The binder covered a largely hydrophobic surface, formed by a helical stretch and neighboring loops, on a DUF2505 domain-containing protein from a BD1-7 clade bacterium.

Target sequence: MSVKYNLPYDAESVFELLTDPDFLVQRSLECGELSADAEVEEDGIKTHVIMNREVVRELPKVLAKIFDPKQTLHMKESWQQVGSNFVGKSEFTIEGQPASLSADMTIKPTNSGCEYAITYKAKANIPLVGGKVEKFIIANCEDAIPKEVAFLEEKLAG

Starting minibinder, 65 residues: SNPIAASLTEGERQAGQEHLMASIRENKLSPQLIRFYARHFSAFKDVFSPERQRELRELLRRAQQ

Modelled complex:
């Protein structure tokens, strides 16, 4: 699954917010998550982001018997500058569940600002229900990503 | 009714049953996934015949030891 956003802000400003721990926590809370924490560390080459997030999900009936609607998400993410582009990789896991989400991100300078691109994939190797779990994770991303980008734009504007 | 059993076609049920049982017998499931099926046995059992339910319960019990 892939989405792209053309933002009227330079790539560096977008990257700086996406790696700001206070912004990341505020984004989670603004999107209705119960709690979040974020740590950001640079190692001279890469910027590393670690988040823990608590959320409440509305589960389809097939999943409600086997998953708690209150979920703790663990995220590990890294960013690196490659030429004039910023390249990110993210992995989310759901505490206590054999399911994950991976994402690849780019922030590429354009004449009018930048292009922010996200490609993501859910993985749940769970016999009988894995495909349903993957579809649920993808649906949550389809709902959340536009809201997260709208908040990013709001903070960039002001 | 059982939402998991109801959500599967007959072909998905048969293929998923065989995949799960073979994976347990061949030690291809992670400890996390073994615990998942053991914890939620009542949610999964109705996909299986009574004979297969007994076999699944025993396989899960042994895999947790």
């Amino acid at each position: 699954m892939s989405v792209k956003y053309n933002l009227p802000y330079d790539a560096e400003s977008v990257f700086e917010l996406l790696t700001d721990p206070d912004f990341l926590v505020q984004r989670s809370l603004e999107c209705g998550e119960l709690s979040a924490d974020a740590e950001v560390e640079e190692d001279g080459i890469k910027t590393h982001v670690i988040m823990n997030r608590e959320v409440v999900r509305e589960l389809p009936k097939v999943l409600a018997k086997i998953f708690d609607p209150k979920q703790t998400l663990h995220m590990k993410e890294s960013w690196q500058q490659v030429g004039s582009n910023f390249v990110g990789k993210s992995e989310f896991t759901i505490e206590g569940q054999p399911a994950s989400l991976s994402a690849d991100m780019t922030i590429k300078p354009t004449n009018s600002g930048c292009e922010y691109a996200i490609t993501y994939k859910a993985k749940a190797n769970i016999p009988l229900v894995g495909g349903k779990v993957e579809k649920f994770i993808i649906a949550n991303c389809e709902d959340a990503i536009p809201k997260e980008v709208a908040f990013l734009e709001e903070k960039l504007a002001g | 009714s059982n939402p998991i059993a109801a959500s599967l076609t007959e072909g998905e049920r048969q293929a998923g049953q065989e995949h799960l049982m073979a994976s347990i017998r061949e030690n291809k499931l992670s400890p996390q996934l073994i615990r998942f099926y053991a914890r939620h046995f009542s949610a999964f059992k109705d996909v299986f015949s009574p004979e297969r339910q007994r076999e699944l319960r025993e396989l899960l019990r042994r895999a947790q030891q």

The target's surface included helical Val62, Lys65 and Ile66, the adjoining Phe67, and the loops Gly96–Pro98 and Asn125–Val129. All structures and outcomes here are model predictions, untested by experiment. Each mutant changed binder residues in the reference, the best design up to that point.

## Mutant 1: I4L and E55R

Ile4 in helix 1 lay against target Val62, Ile66 and Val129, while Glu55 in helix 4 had no stable contact. The mutant underperformed in silico. It could not be placed reliably on the target, leaving the cause unclear.

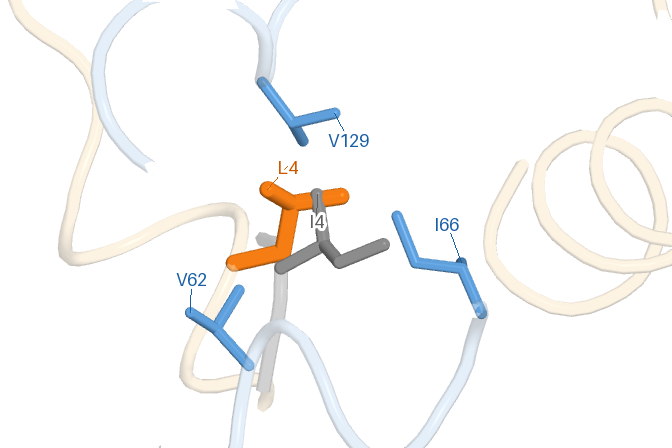
I4L beside target Val62, Ile66 and Val129, with the old side chain gray, the new one orange and target residues blue. Here and below, any dashes link polar atoms that lie close in one sampled model; the text goes by what most predictions agree on, which may be fewer bonds.

## Mutant 2: L8I and Q32E

Loop residue Leu8 grazed target Leu128 and Lys132. Gln32 in helix 3 touched target Pro98 and hydrogen-bonded to the Gln97 backbone. This pair was inferior by the score. Ile8 settled against Leu128, but Glu32 lost the bond, perhaps because a carboxylate cannot donate one.

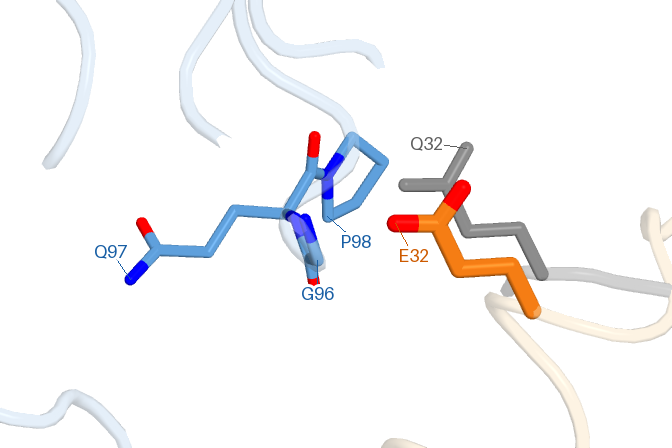
Q32E near target Gly96, Gln97 and Pro98.

## Mutant 3: I4L and H40F

Ile4 contacted target Val62, Ile66 and Val129. His40 in helix 3 touched target Ile66 and hydrogen-bonded to its backbone. The mutant outperformed the start in silico and became the reference. The binder shifted, with Phe40 meeting target Ile66, Ile126, Pro127 and Leu128, and Leu4 keeping only Val62. Binder His19 gained a hydrogen bond to target Asn125. A nonpolar ring bridging helix and loop plausibly helped, though neither mutation was tested alone.

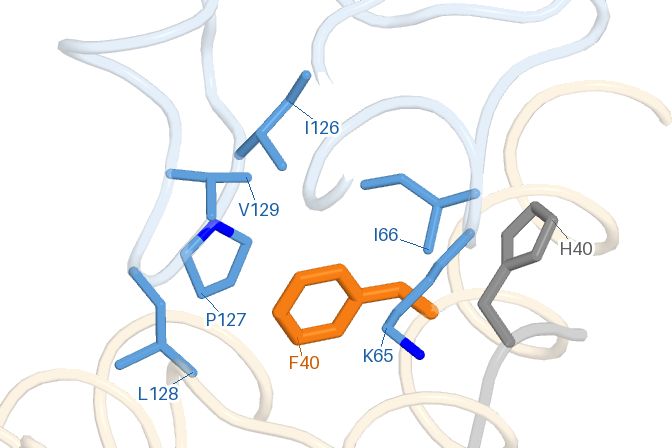
H40F among target Lys65, Ile66 and Ile126–Val129.

## Mutant 4: G16A and R39K

Gly16 in helix 2 skimmed target Pro127 and Leu128, and Arg39 in helix 3 rested on target Ile66. The result was superior by the score, and both mutations were carried forward. Ala16 reached Leu128, while Lys39 kept Ile66. Alanine's methyl may have filled a small gap and steadied the helix.

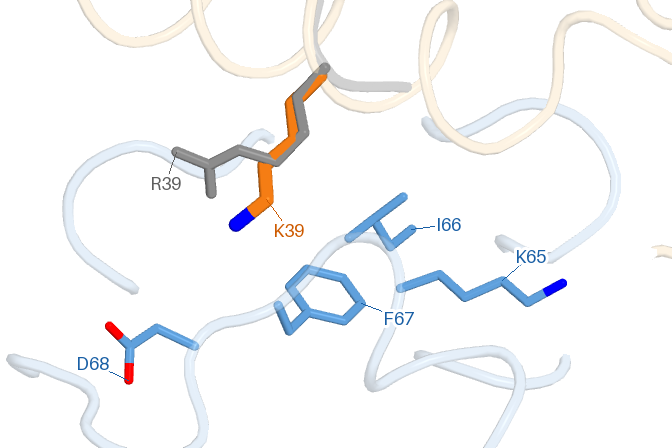
R39K beside target Lys65–Asp68.

## Mutant 5: L4Q and F36N

Leu4 now only brushed target Val62, Leu128 and Val129. Phe36 in helix 3 touched target Ile66, Phe67, Gln97, Pro98 and Ile126. In silico, the mutant underperformed badly. No dependable binding mode emerged, possibly because polar asparagine suited the oily surroundings of position 36 poorly.

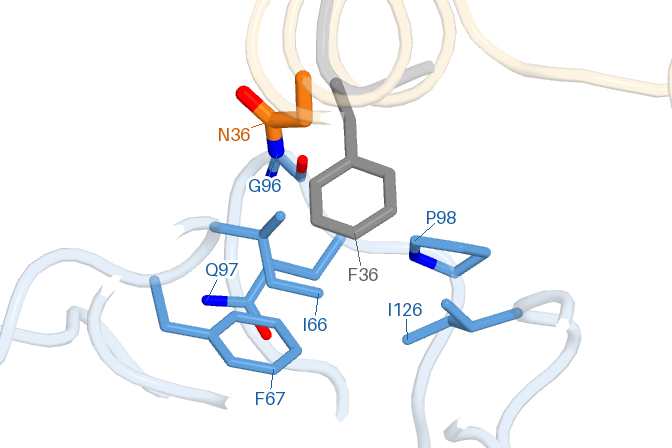
F36N, laid onto the earlier design's pose, with target Ile66, Phe67, Gly96–Pro98 and Ile126.

## Mutant 6: K39R and R62E

Lys39 leaned on target Ile66, and the binder's Arg62 in helix 4 made no lasting contact. The mutant was about level by the score, so the reference stayed. Arg39 only grazed target Ile66 and Gly96, and Glu62 remained unengaged. Either basic residue seemed acceptable at position 39.

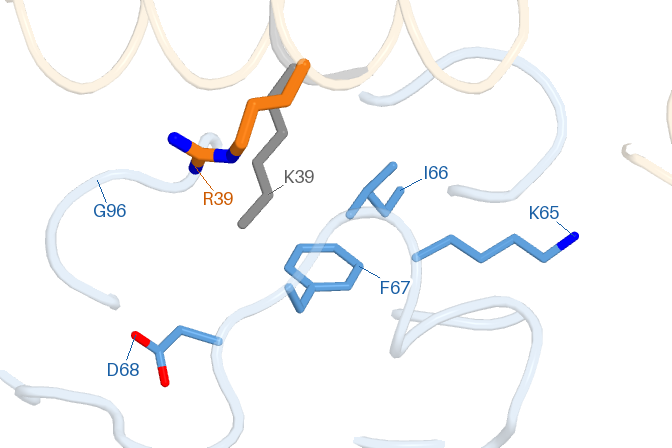
K39R near target Lys65–Asp68 and Gly96.

## Mutant 7: K39R and F40H

Lys39 touched target Ile66, while Phe40 spanned Ile66 and Ile126–Leu128. This combination was far inferior by the score. Its placement on the target was uncertain. Since K39R had been tolerated in mutant 6, the more polar ring at position 40 was the likelier cause.

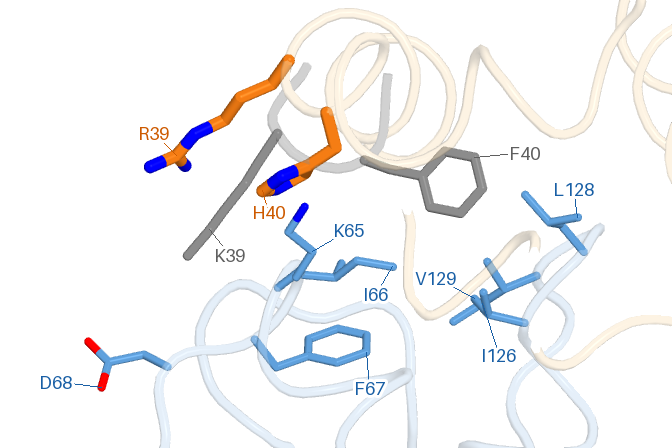
F40H and K39R with target Lys65–Asp68, Ile126, Leu128 and Val129.

## Mutant 8: L29D and L56V

Neither Leu29, in a loop, nor Leu56, in helix 4, had a persistent target contact. The mutant outperformed the reference in silico and replaced it. Asp29 and Val56 also stayed off the target, so contacts did not explain the gain.

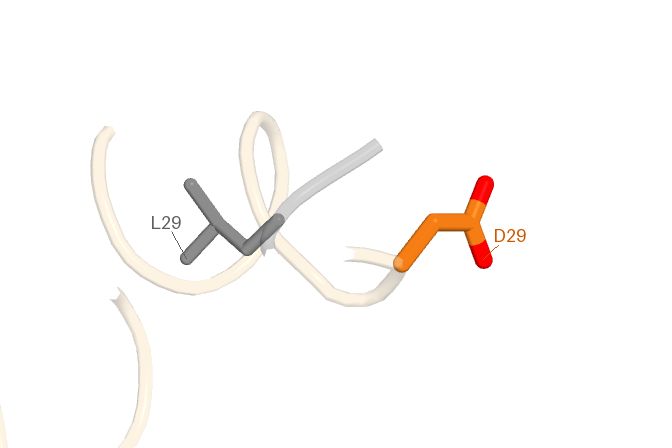
L29D, with no target residue close enough to draw.

## Mutant 9: K39R and F40G

Lys39 and Phe40 shared target Ile66, with the ring also covering Ile126–Leu128. By the score, the mutant was much inferior. Arg39 and Gly40 made only glancing contacts, and position 40 no longer reached the loop. Removing the ring probably left a hydrophobic gap.

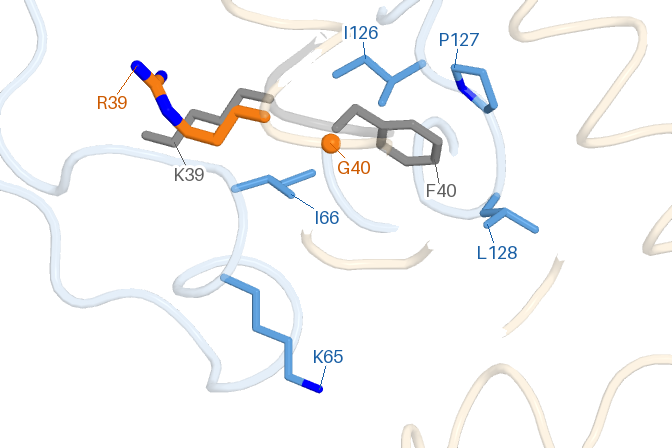
F40G and K39R with target Lys65, Ile66 and Ile126–Leu128.

## Mutant 10: L8F and F36N

Leu8 lay on target Leu128, and Phe36 sat among target Ile66, Phe67, Gln97, Pro98 and Ile126. The pair underperformed by a wide margin in silico. As in mutant 5, the complex could not be modelled with confidence, which cast suspicion on the shared F36N.

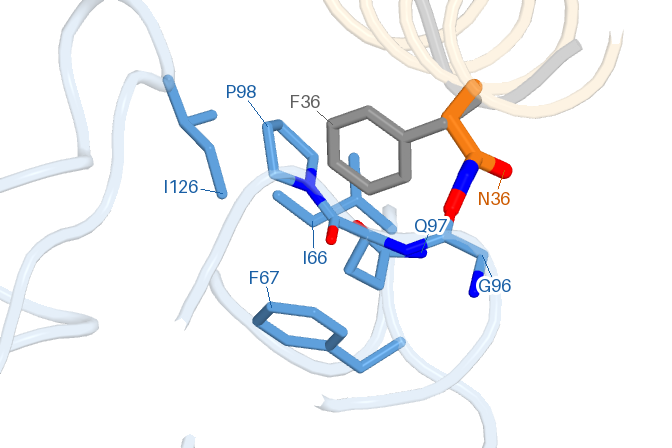
F36N amid target Ile66, Phe67, Gly96–Pro98 and Ile126.

## Mutant 11: K45P and L60F

Lys45 in helix 3 and Leu60 in helix 4 both lacked stable target contacts. The mutant proved inferior by the score. Neither replacement engaged the target, but binder Leu20 lost target Pro127. Proline may have distorted the helix.

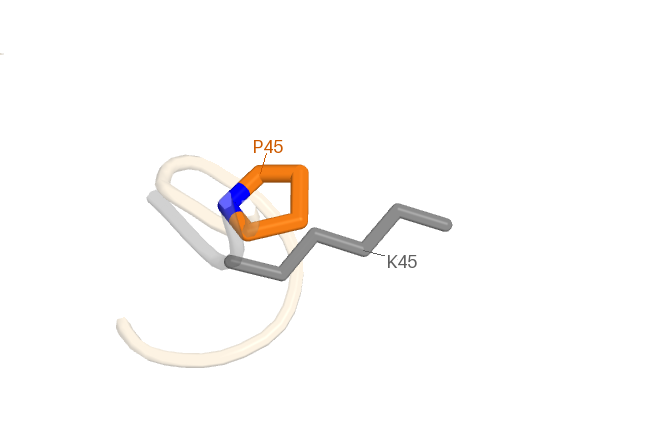
K45P, with no target residue within drawing range.

## Mutant 12: L4I and F36V

Leu4 by now touched target Leu128, and Phe36 contacted target Ile66, Phe67, Gln97, Pro98 and Ile126. In silico performance was essentially unchanged, and the reference was retained. Ile4 made only faint contacts, and Val36 kept Phe67 and Pro98. Neighbors may have compensated, as binder Tyr37 gained target Ile126 and binder Phe44 gained Leu128.

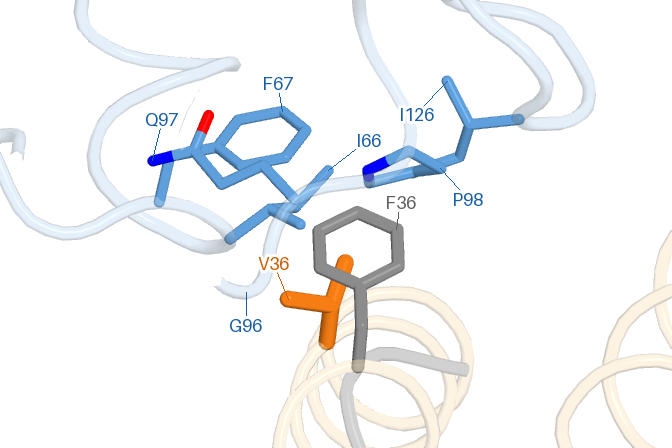
F36V with target Ile66, Phe67, Gly96–Pro98 and Ile126.

## Mutant 13: L8W and L33Y

Leu8 met target Leu128, while Leu33 in helix 3 met target Gln97 and Pro98. The mutant underperformed in silico. Both rings kept those partners and Tyr33 added Gly96, but binder Leu4 moved from Leu128 to target Val62. The added bulk may have disturbed the fit.

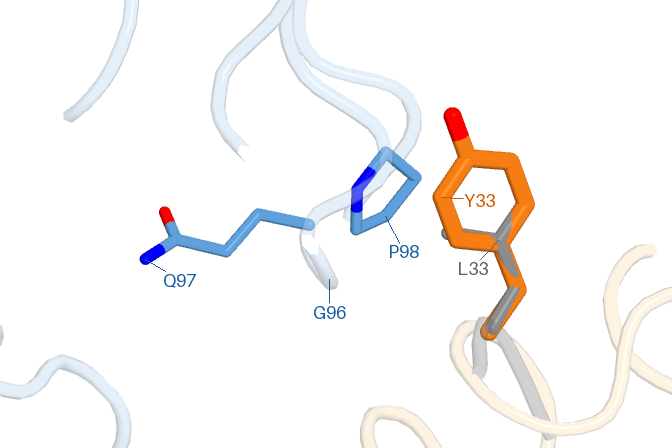
L33Y against target Gly96–Pro98.

## Mutant 14: E26Q and F36L

Glu26 in helix 2 brushed target Asn125, and Phe36 linked target Ile66 and Phe67 with Gln97, Pro98 and Ile126. The result was inferior by the score. Gln26 stayed peripheral, while Leu36 lost Gln97 and Ile126. Size alone seemed an insufficient explanation, given that the smaller valine had been tolerated.

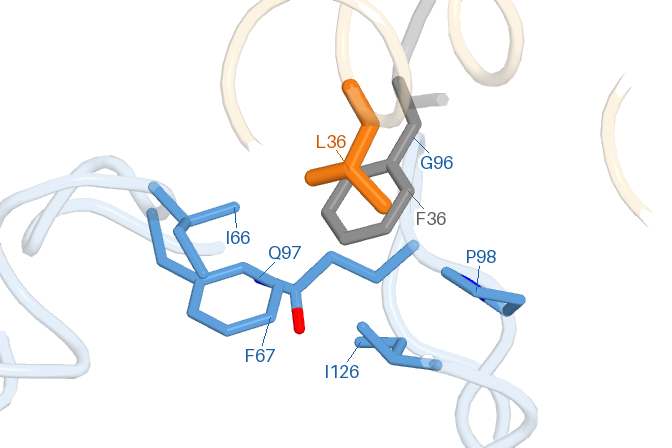
F36L with target Ile66, Phe67, Gly96–Pro98 and Ile126.

## Mutant 15: L33Y and F36L

Leu33 and Phe36 both touched target Gln97 and Pro98, with Phe36 also reaching Ile66, Phe67 and Ile126. Together the mutations underperformed severely in silico. Tyr33 hydrogen-bonded to the Gln97 backbone, but positions 36 and 40 both lost Ile126. That loss may have outweighed the new bond.

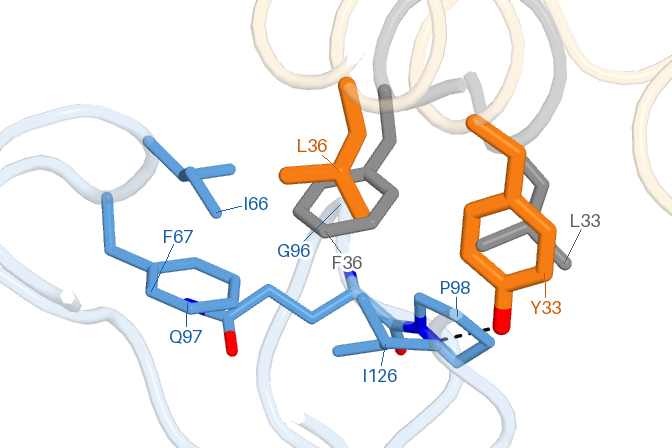
F36L and L33Y with target Ile66, Phe67, Gly96–Pro98 and Ile126.

## Mutant 16: H19K and A43E

His19 in helix 2 hydrogen-bonded to target Asn125 and touched Ile126 and Pro127. Ala43 in helix 3 skimmed target Lys65 and Ile66. By the score, this mutant was inferior. Lys19 preserved the contacts, and Glu43 pressed against Lys65 and Ile66. The contacts gave no clear reason, though placing charges beside nonpolar residues could have been costly.

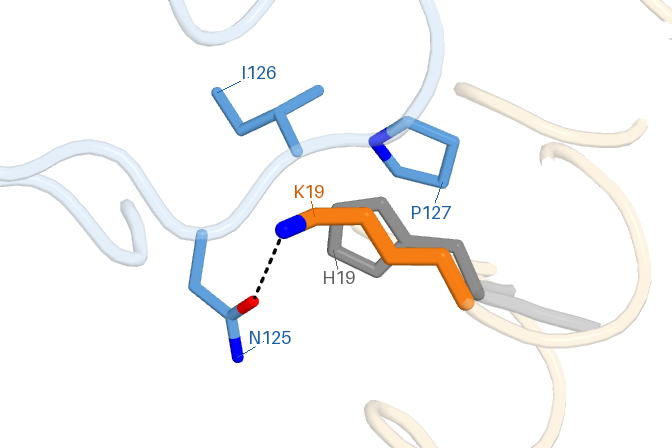
H19K beside target Asn125–Pro127.

## Mutant 17: A16G and F40H

Ala16 touched target Leu128, as did Phe40, which also covered Ile66, Ile126 and Pro127. This double reversion underperformed in silico. His40 hydrogen-bonded to the Pro127 backbone but lost Ile126 and Leu128. Gly16 only grazed the loop, and binder Leu4 and Leu8 also lost Leu128. Poorer burial of that exposed target leucine probably contributed.

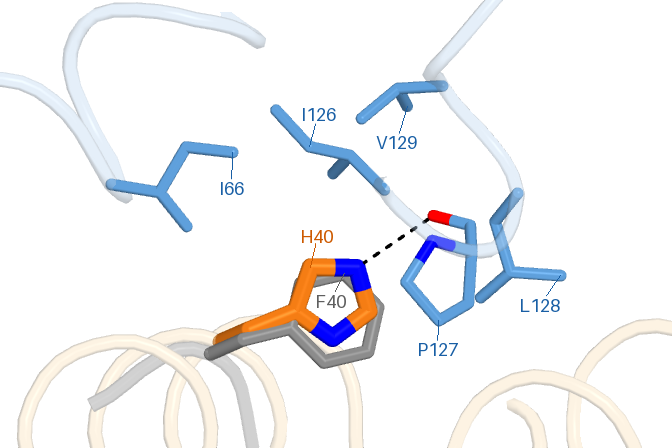
F40H with target Ile66 and Ile126–Val129.

## The final design and the target's preferences

Mutant 8 was the best design, carrying I4L, G16A, L29D, R39K, H40F and L56V. It was far superior to the start by the score, and its interface was predicted with confidence.

Final sequence: SNPLAASLTEGERQAAQEHLMASIRENKDSPQLIRFYAKFFSAFKDVFSPERQREVRELLRRAQQ

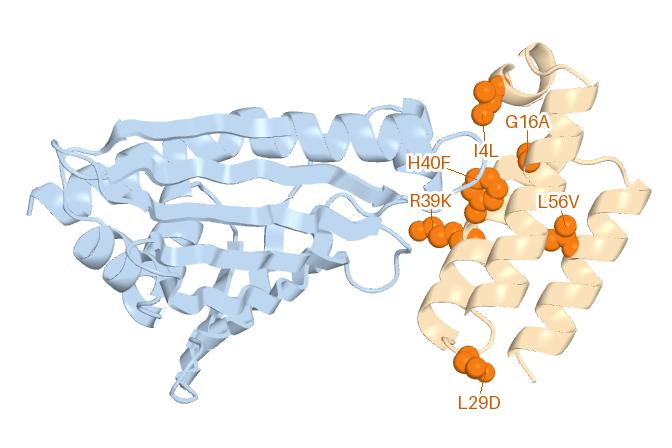
The final complex, with the target pale blue, the binder pale orange and side chains that differ from the start as orange spheres.

The predictions favored nonpolar coverage of target Ile66 and Ile126–Leu128. Binder Phe40 bridged these regions, and Phe36 extended the coverage to target Phe67 and Pro98. Valine at position 36 was tolerated alongside L4I. Aliphatic Leu4, Leu8, Ala16 and Val47 on the binder surrounded target Leu128, while Leu20 covered Pro127, Leu33 covered Pro98, and Phe44 met Val62, Ile66 and Val129. At the rim, binder His19, Ser23 and Tyr37 hydrogen-bonded to target Asn125, and position 39 accepted lysine or arginine.

The predictions disfavored designs with histidine or glycine at position 40, asparagine or leucine at 36, large aromatics at 8 or 33, or proline at 45, although each was tested with a second mutation. Overall, they favored preserving the hydrophobic center over trading it for an extra hydrogen bond.